# Mutations in a minibinder against Crassostrea virginica lysozyme 3

The target is lysozyme 3 from Crassostrea virginica.

Target sequence: SDAPCTNSGGVCQDDHLACHNGHYQSGLCTGGAHRRCCLTSASHTGSFSTGIVSQQCLQCICNVESGCKAIGCHFDVNSDSCGYFQIKEGYWHDCGSPGSSWRSCANDLACASKCVQAYMSRYIGFSGCSHSCESYARIHNGGPAGCKHTNTLGYWSHVHAQGCSHNSK

Starting binder sequence: MKIEDMSKKERKAFLKEFEEAFKDGQEELAKLKNDGSSSSEEKEELIEEMEDNLKDTKEFIKEFRRKYI

The two are predicted to dock like this:
């Protein structure tokens, strides 16, 4: 039954949909693996997938992108950006297409952060930039050349304002 | 992934992205410097930051071309 989810105050729904002001948790709903419990009213502050990007840096980027919630997909310029890190489909392909779909992965904190880790691992050494939160944030915002592009300096300022500095890897 | 693990075609494509970022940044900086409508410490600080970014990018492109193309 869906009682484990609903008793926790959540709603079971397809996880490619927005979980407004909340996050998804697996294992609380019946049906397929993509039908997950949308738990509202809390920012996610738990563990991200580990890798070259620090937990602190991922938290700062997550906060800037979505308030660190599974906010679903939002049309941005020419395509949708989805989930905790507002990942576009191309980004998801570049990070190795983890999970079962782009939209579902983007709305799952572990999967989305795994994707960010893989994306940064793919491009940071190629970029010629320092292995720092600034570089990761600018690459996240502007793609593989983002840490060299002046138009990502403003994005970094927002991430920095979340409490991340050059010491936050 | 290391640059050496990428195909030559992929390396050339990324070099083009860096070259475009450099060219766009030069144009943005020129427009900002030639804008006589405002002047502030924030504007001057942004100009310096952009100049540093462009300098780093220019040197990176030179080395990337020499090493990987």
């Amino acid at each position: 039954s869906d009682a484990p989810c609903t008793n926790s105050g959540g709603v079971c729904q397809d996880d490619h949909l927005a979980c407004h002001n909340g996050h998804y948790q697996s294992g609380l709903c019946t049906g397929g693996a993509h039908r997950r419990c949308c738990l509202t009213s809390a920012s996610h502050t738990g563990s991200f997938s580990t890798g070259i990007v620090s937990q602190q840096c991922l938290q700062c980027i997550c906060n800037v992108e979505s308030g660190c919630k599974a906010i679903g997909c939002h049309f941005d310029v020419n395509s949708d950006s989805c989930g905790y890190f507002q990942i576009k489909e191309g980004y998801w392909h570049d990070c190795g297409s983890p999970g079962s779909s782009w939209r579902s992965c983007a709305n799952d904190l572990a999967c989305a952060s795994k994707c960010v880790q893989a994306y940064m691992s793919r491009y940071i050494g190629f970029s010629g930039c320092s292995h720092s939160c600034e570089s990761y944030a600018r690459i996240h915002n502007g793609g593989p050349a983002g840490c060299k592009h002046t138009n990502t300096l403003g994005y970094w300022s927002h991430v920095h304002a979340q409490g991340c500095s050059h010491n936050s890897k | 992934m290391k640059i050496e693990d990428m195909s030559k075609k992929e390396r050339k494509a990324f070099l083009k992205e860096f070259e475009e970022a450099f060219k766009d940044g030069q144009e943005e900086l020129a427009k900002l410097k030639n804008d006589g409508s405002s002047s502030s410490e924030e504007k001057e600080e942004l100009i310096e930051e952009m100049e540093d970014n462009l300098k780093d990018t220019k040197e990176f492109i030179k080395e990337f071309r020499r090493k990987y193309i």

All structures and binding outcomes described here are computed predictions, and none comes from a laboratory measurement.

## E17Y

E17Y, in the binder's first helix, leaves predicted affinity about the same. The starting binder cannot be placed reliably on the target, and exchanging this acidic side chain for an aromatic one does not change that. The mutation is not kept.

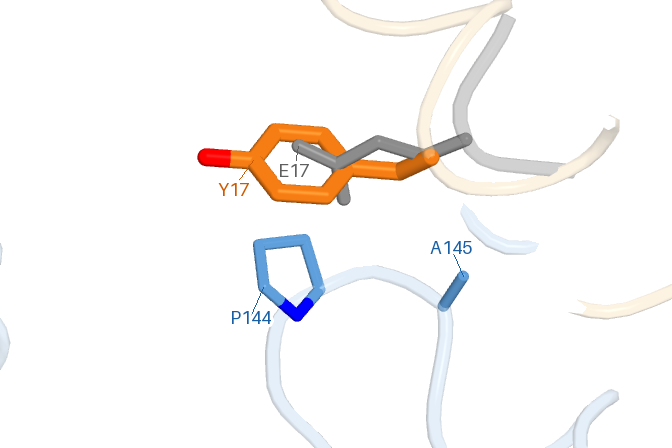
E17Y near target Pro144 and Ala145, with the old side chain in gray, the new one in orange and target residues in blue. Throughout, dashed lines are the polar contacts of just the one model drawn; the text counts only contacts that most of the models share.

## E17L+E28D+N53E

With E17L+E28D+N53E, predicted binding is again essentially unchanged. The first helix receives a leucine and a shorter acid, and the second helix gains a negative charge. There is still no dependable pose from which to read contacts, so the starting sequence remains the best design so far.

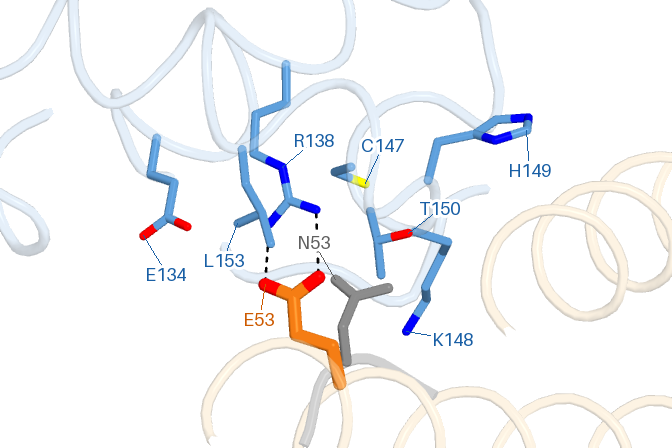
N53E with target residues including Arg138, Lys148 and Thr150.

## F14Y+E17M+E49L

F14Y+E17M+E49L brings a large predicted gain and becomes the best design so far. The binder now adopts a defined pose. On its first helix, Tyr14 rests against target Tyr123 and Phe126, and Met17 against target Pro144. On its second, Leu49 grazes target Leu153. Replacing glutamates with nonpolar side chains plausibly avoids burying charge against these hydrophobic groups, but no single mutation can be credited.

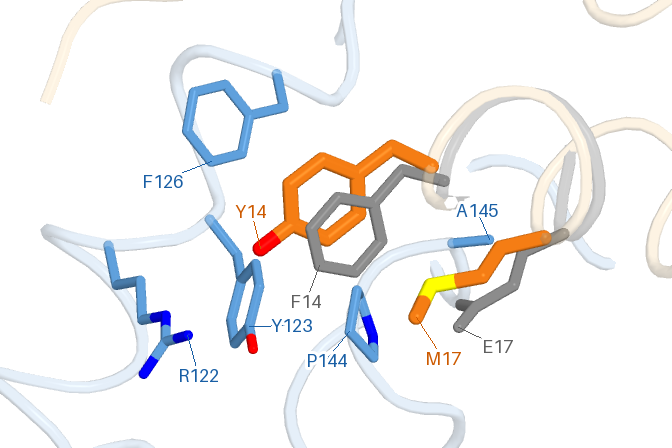
F14Y and E17M with target residues including Tyr123, Phe126 and Pro144.

## N53V

Predicted affinity rises with N53V, in the second helix, and the mutation is carried forward. Binder Asn53 hydrogen-bonds to target Arg138 and the backbone of target Lys148, and touches target Thr150. Valine gives up those bonds, keeps the threonine contact and reaches target Leu153. Nonpolar packing appears to be worth more here, perhaps because the amide's bonds largely replace ones it could make with water.

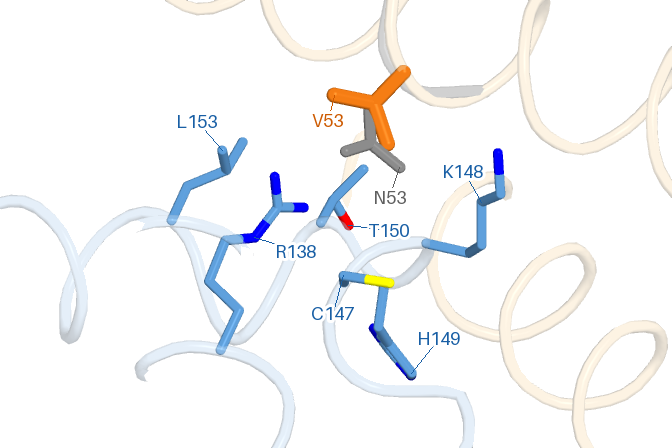
N53V among target Arg138, Lys148, Thr150 and Leu153.

## M17V

M17V gives a probable loss in predicted affinity and is not retained. Binder Met17 lies against target Pro144, whereas the shorter valine only brushes that proline and target Ala145. Elsewhere, binder Tyr14 gains hydrogen bonds to the target backbone, but binder Met6 leaves target Phe126 and binder Asp24 loses its hydrogen bond to target His149. Methionine's reach and flexibility may seat the first helix better.

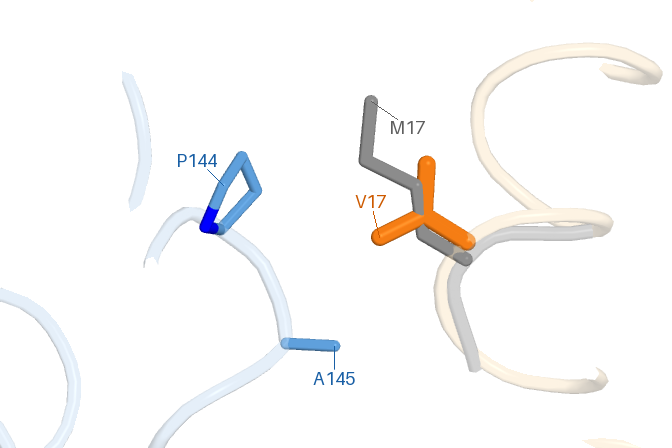
M17V beside target Pro144 and Ala145.

## M1W+F18W+E28L

M1W+F18W+E28L is predicted to impair binding severely and is discarded. In the best design so far, binder Met1 touches target Phe126, and binder Phe18 sits against target Ser127, Ala145 and Lys148. Binder Glu28 hydrogen-bonds to target Thr150 and contacts target Asn151. The mutant has no reliable pose. Tryptophan may crowd position 18, and leucine cannot make the glutamate's hydrogen bond, but these effects cannot be separated.

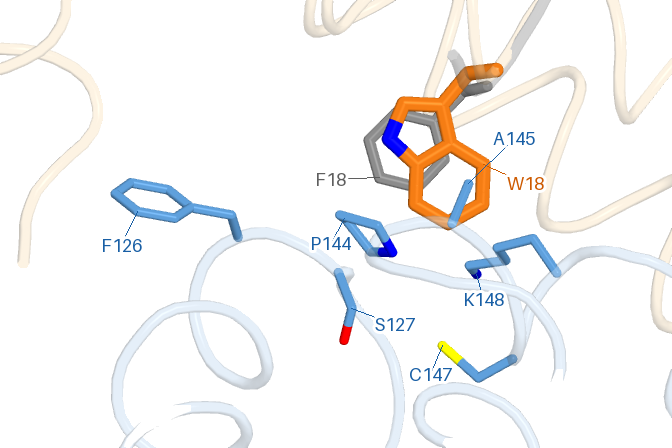
F18W with target residues including Ser127, Ala145 and Lys148.

## A21Y+D56Y+F60Y

Predicted affinity falls sharply with A21Y+D56Y+F60Y, and none of the tyrosines is kept. Beforehand, binder Ala21 meets target His149. On the binder's second helix, Asp56 forms a salt bridge with target Lys148, while Phe60 lies over that lysine and target Ser127 and Gly128. Afterwards, the binder's placement is uncertain. Both the lost charge pair and added bulk at close contacts could contribute.

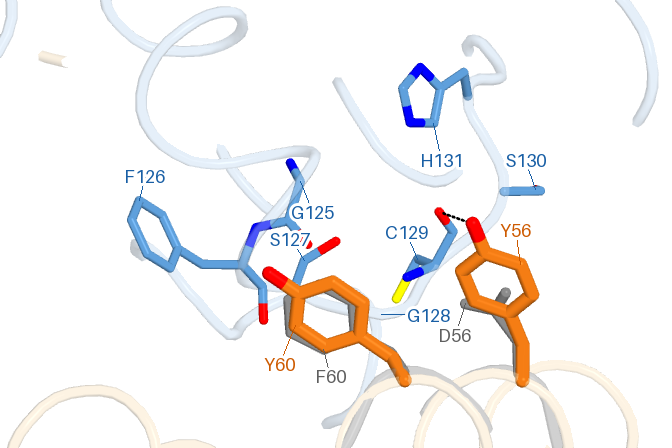
F60Y and D56Y near target Gly125 to His131, with the old binder superimposed on the new pose.

## F18I

F18I makes little difference to predicted affinity, so binder Phe18 stays. Its ring contacts target Ser127, Ala145 and Lys148, while isoleucine only skims the alanine. Binder Asp24 and Glu28 lose their hydrogen bonds to the target, but the backbone of binder Met1 gains bonds to the backbone of target Ser121 and Phe126. These shifts may offset one another, and the aromatic ring does not seem essential.

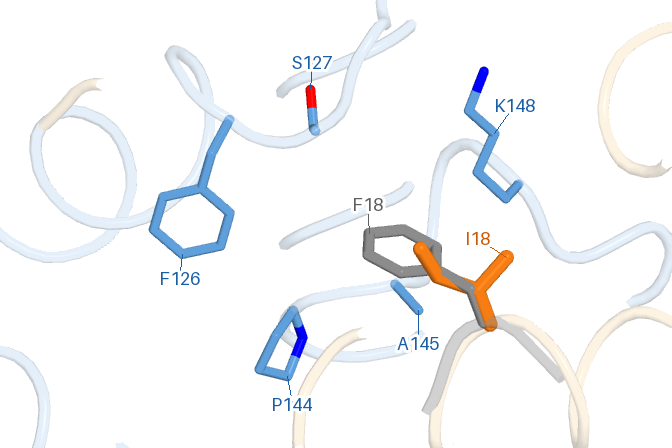
F18I near target Ser127, Ala145 and Lys148.

## I3V+M6W+F18D

A large predicted loss follows I3V+M6W+F18D, which is set aside. Binder Ile3 and Met6, in the N-terminal loop, both lean on target Phe126 before the change, and no trustworthy pose remains after it. Aspartate puts a charge at position 18, where nonpolar isoleucine is tolerated, and may be costly to strip of water. Reshaping the loop could also be responsible.

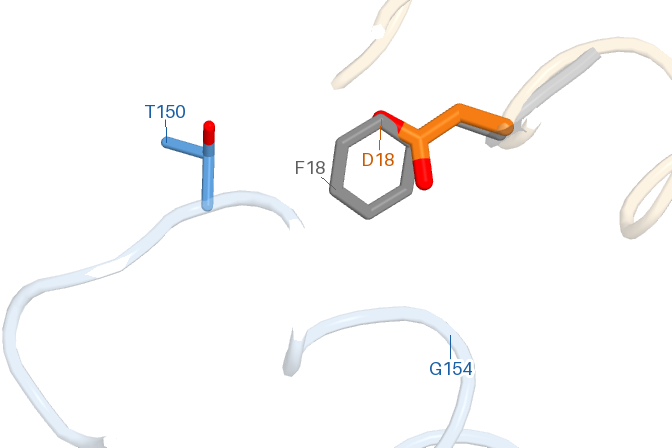
F18D with target Thr150 and Gly154, the old binder overlaid on the new pose.

## M1Q+M6L

M1Q+M6L is predicted to improve binding and becomes the best design so far. Both of these loop positions contact target Phe126 before and after mutation, so the contacts alone do not explain the gain. Leucine is less flexible than methionine and might settle against the ring at a lower entropic cost, though this design does not distinguish between the mutations.

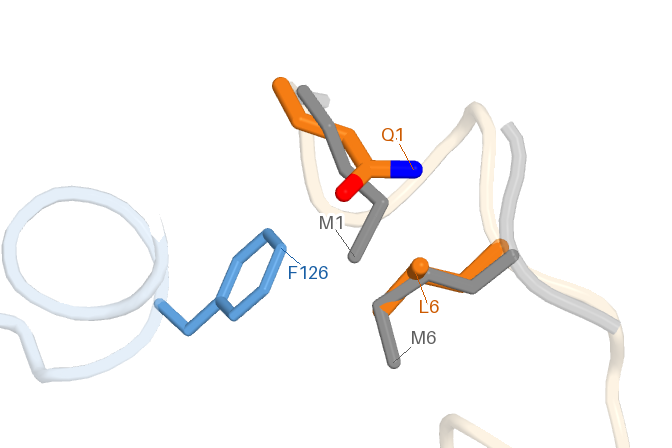
M1Q and M6L around target Phe126.

## Y14M+V53N+T57W

With Y14M+V53N+T57W, predicted affinity falls steeply, and the design is dropped. It has no well-defined pose. The mutations remove the binder's Tyr14 ring from target Tyr123 and Phe126 and undo the favorable valine beside target Thr150 and Leu153. They also put a bulky ring in place of binder Thr57, which hydrogen-bonds to the backbone of target Lys148. The earlier N53V result suggests that the reversal contributes, but its share is unknown.

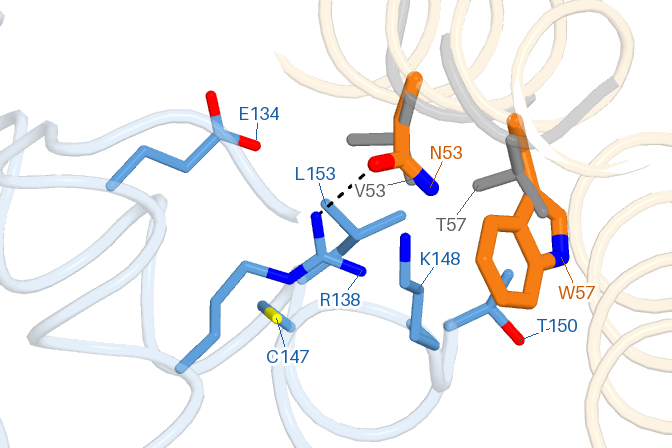
V53N and T57W near target Lys148, Thr150 and Leu153, with the old binder superimposed on the new pose.

## Q1W+D24H

Q1W+D24H produces a predicted loss and is not carried forward. Binder Trp1 touches target Phe126, as glutamine does. In the first helix, binder Asp24 rests against target His149 and hydrogen-bonds to it, whereas histidine makes only a marginal contact. Binder Leu46 also replaces binder Leu49 against target Leu153. The missing hydrogen bond is a plausible cause, although an effect of the tryptophan cannot be excluded.

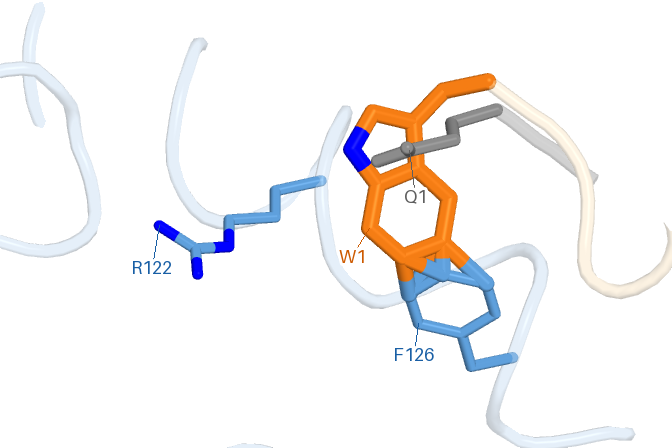
Q1W beside target Arg122 and Phe126.

## Q1M

Predicted affinity holds about level with Q1M, and binder Gln1 is retained. Either side chain lies against target Phe126. Because this design restores methionine while keeping binder Leu6, it points to M6L as the main source of the predicted gain from M1Q+M6L.

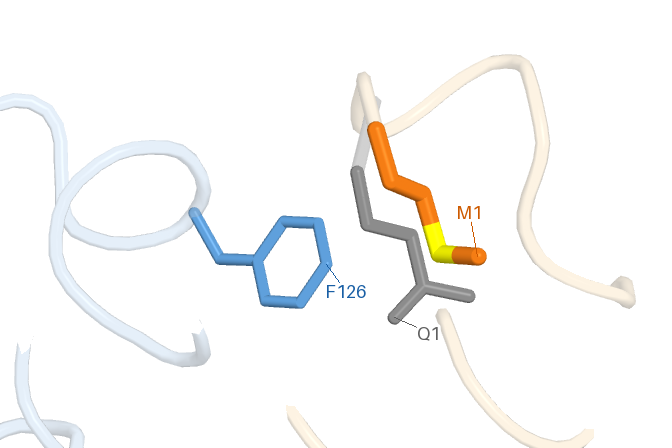
Q1M next to target Phe126.

## A21T+M50L

A21T+M50L causes a large predicted loss, leaving the best design so far unchanged. Binder Ala21 originally contacts target His149, and binder Met50, in the second helix, contacts target Thr150. The mutant cannot be positioned with confidence. Both designs that enlarge binder Ala21 fare badly, which suggests limited room against the histidine, but each carries other mutations, and branching at position 50 may matter here too.

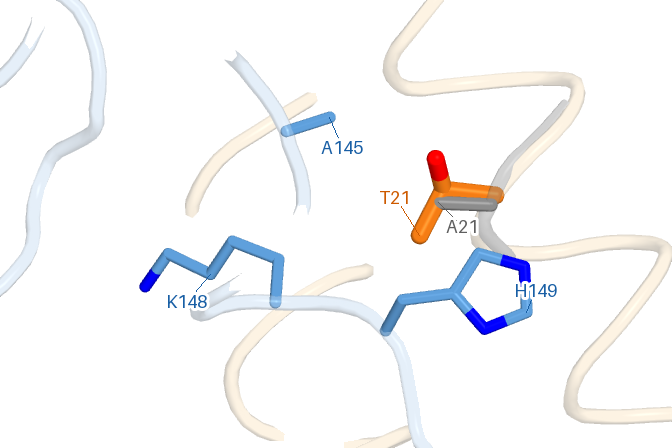
A21T with target Ala145, Lys148 and His149.

## L46D

L46D, in the second helix, is predicted to impair binding and is rejected. Neither leucine nor aspartate makes a persistent contact with the target, so direct contacts offer no explanation. Aspartate is a poorer helix former and adds charge to an already acidic stretch, which might destabilize the binder itself.

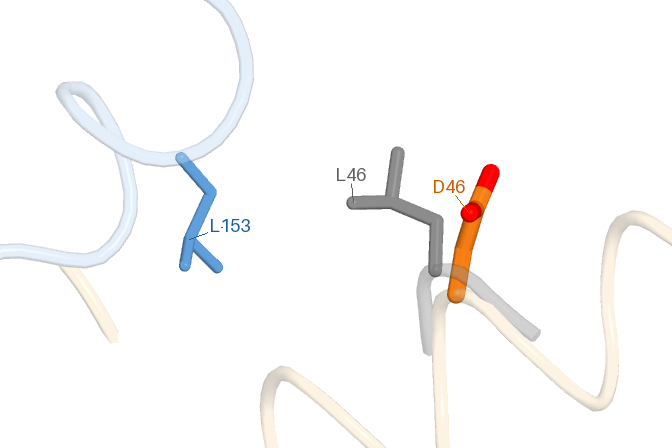
L46D shown with target Leu153.

## A13F+F64W

Predicted affinity rises greatly with A13F+F64W, and both mutations are kept. In the second helix, binder Trp64 reaches target Phe126, whereas phenylalanine has no lasting target contact. Position 13, in the first helix, has none before or after. Binder Gln1 also gains a backbone-to-backbone hydrogen bond with target Phe126, while binder Tyr14 and Met17 extend to target Pro144 and Ala145, respectively. The larger indole may help enclose the target's phenylalanine, but an indirect contribution from A13F remains possible.

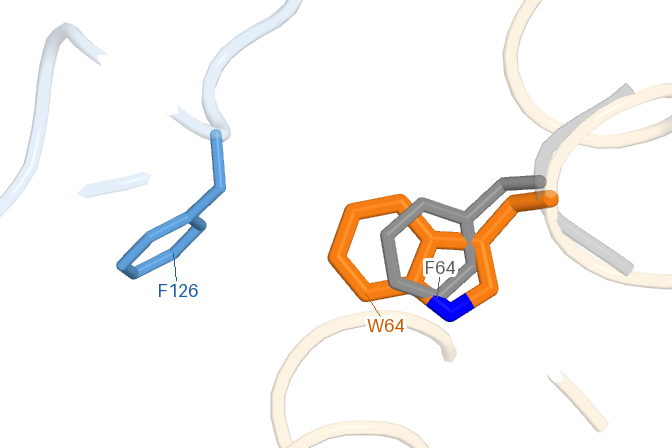
F64W beside target Phe126.

## Final design

The best design overall carries M1Q+M6L+A13F+F14Y+E17M+E49L+N53V+F64W. It shows a large predicted gain over the starting binder, and its interface is modelled with confidence.

Final binder sequence: QKIEDLSKKERKFYLKMFEEAFKDGQEELAKLKNDGSSSSEEKEELIELMEDVLKDTKEFIKEWRRKYI

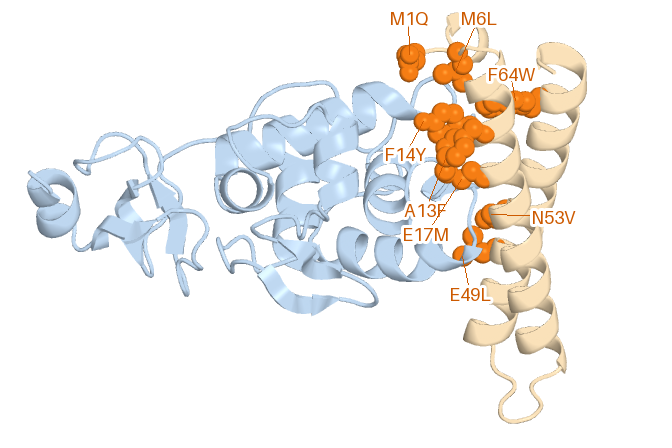
The final complex, with the target in pale blue, the binder in pale orange and side chains that differ from the start as orange spheres.

## What this target wants from a binder

The predictions favor nonpolar and aromatic side chains around target Phe126, supplied by binder Ile3, Leu6, Tyr14 and Trp64, with glutamine or methionine at position 1. Against target Pro144 and Ala145, methionine at binder position 17 is probably preferable to valine, while position 18 accepts phenylalanine or isoleucine. Target Thr150 and Leu153 meet a hydrophobic face formed by binder Leu49, Met50, Val53 and Leu54, where valine is favored over a hydrogen-bonding asparagine.

Polar contacts accompany this packing. Binder Asp24 and Glu28 hydrogen-bond to target His149 and Thr150, respectively. Target Lys148 is held by an acid at binder position 56, a small hydrogen-bonding side chain at 57 and an aromatic ring at 60.

The predictions disfavor aspartate at binder position 46, even though it lies outside the steady interface. They also disfavor designs that enlarge binder Ala21, put tryptophan or aspartate at position 18, remove the ring at position 14, or replace binder Asp24, Glu28, Asp56 or Thr57. These latter cautions come from combined mutations and remain tentative for any one position.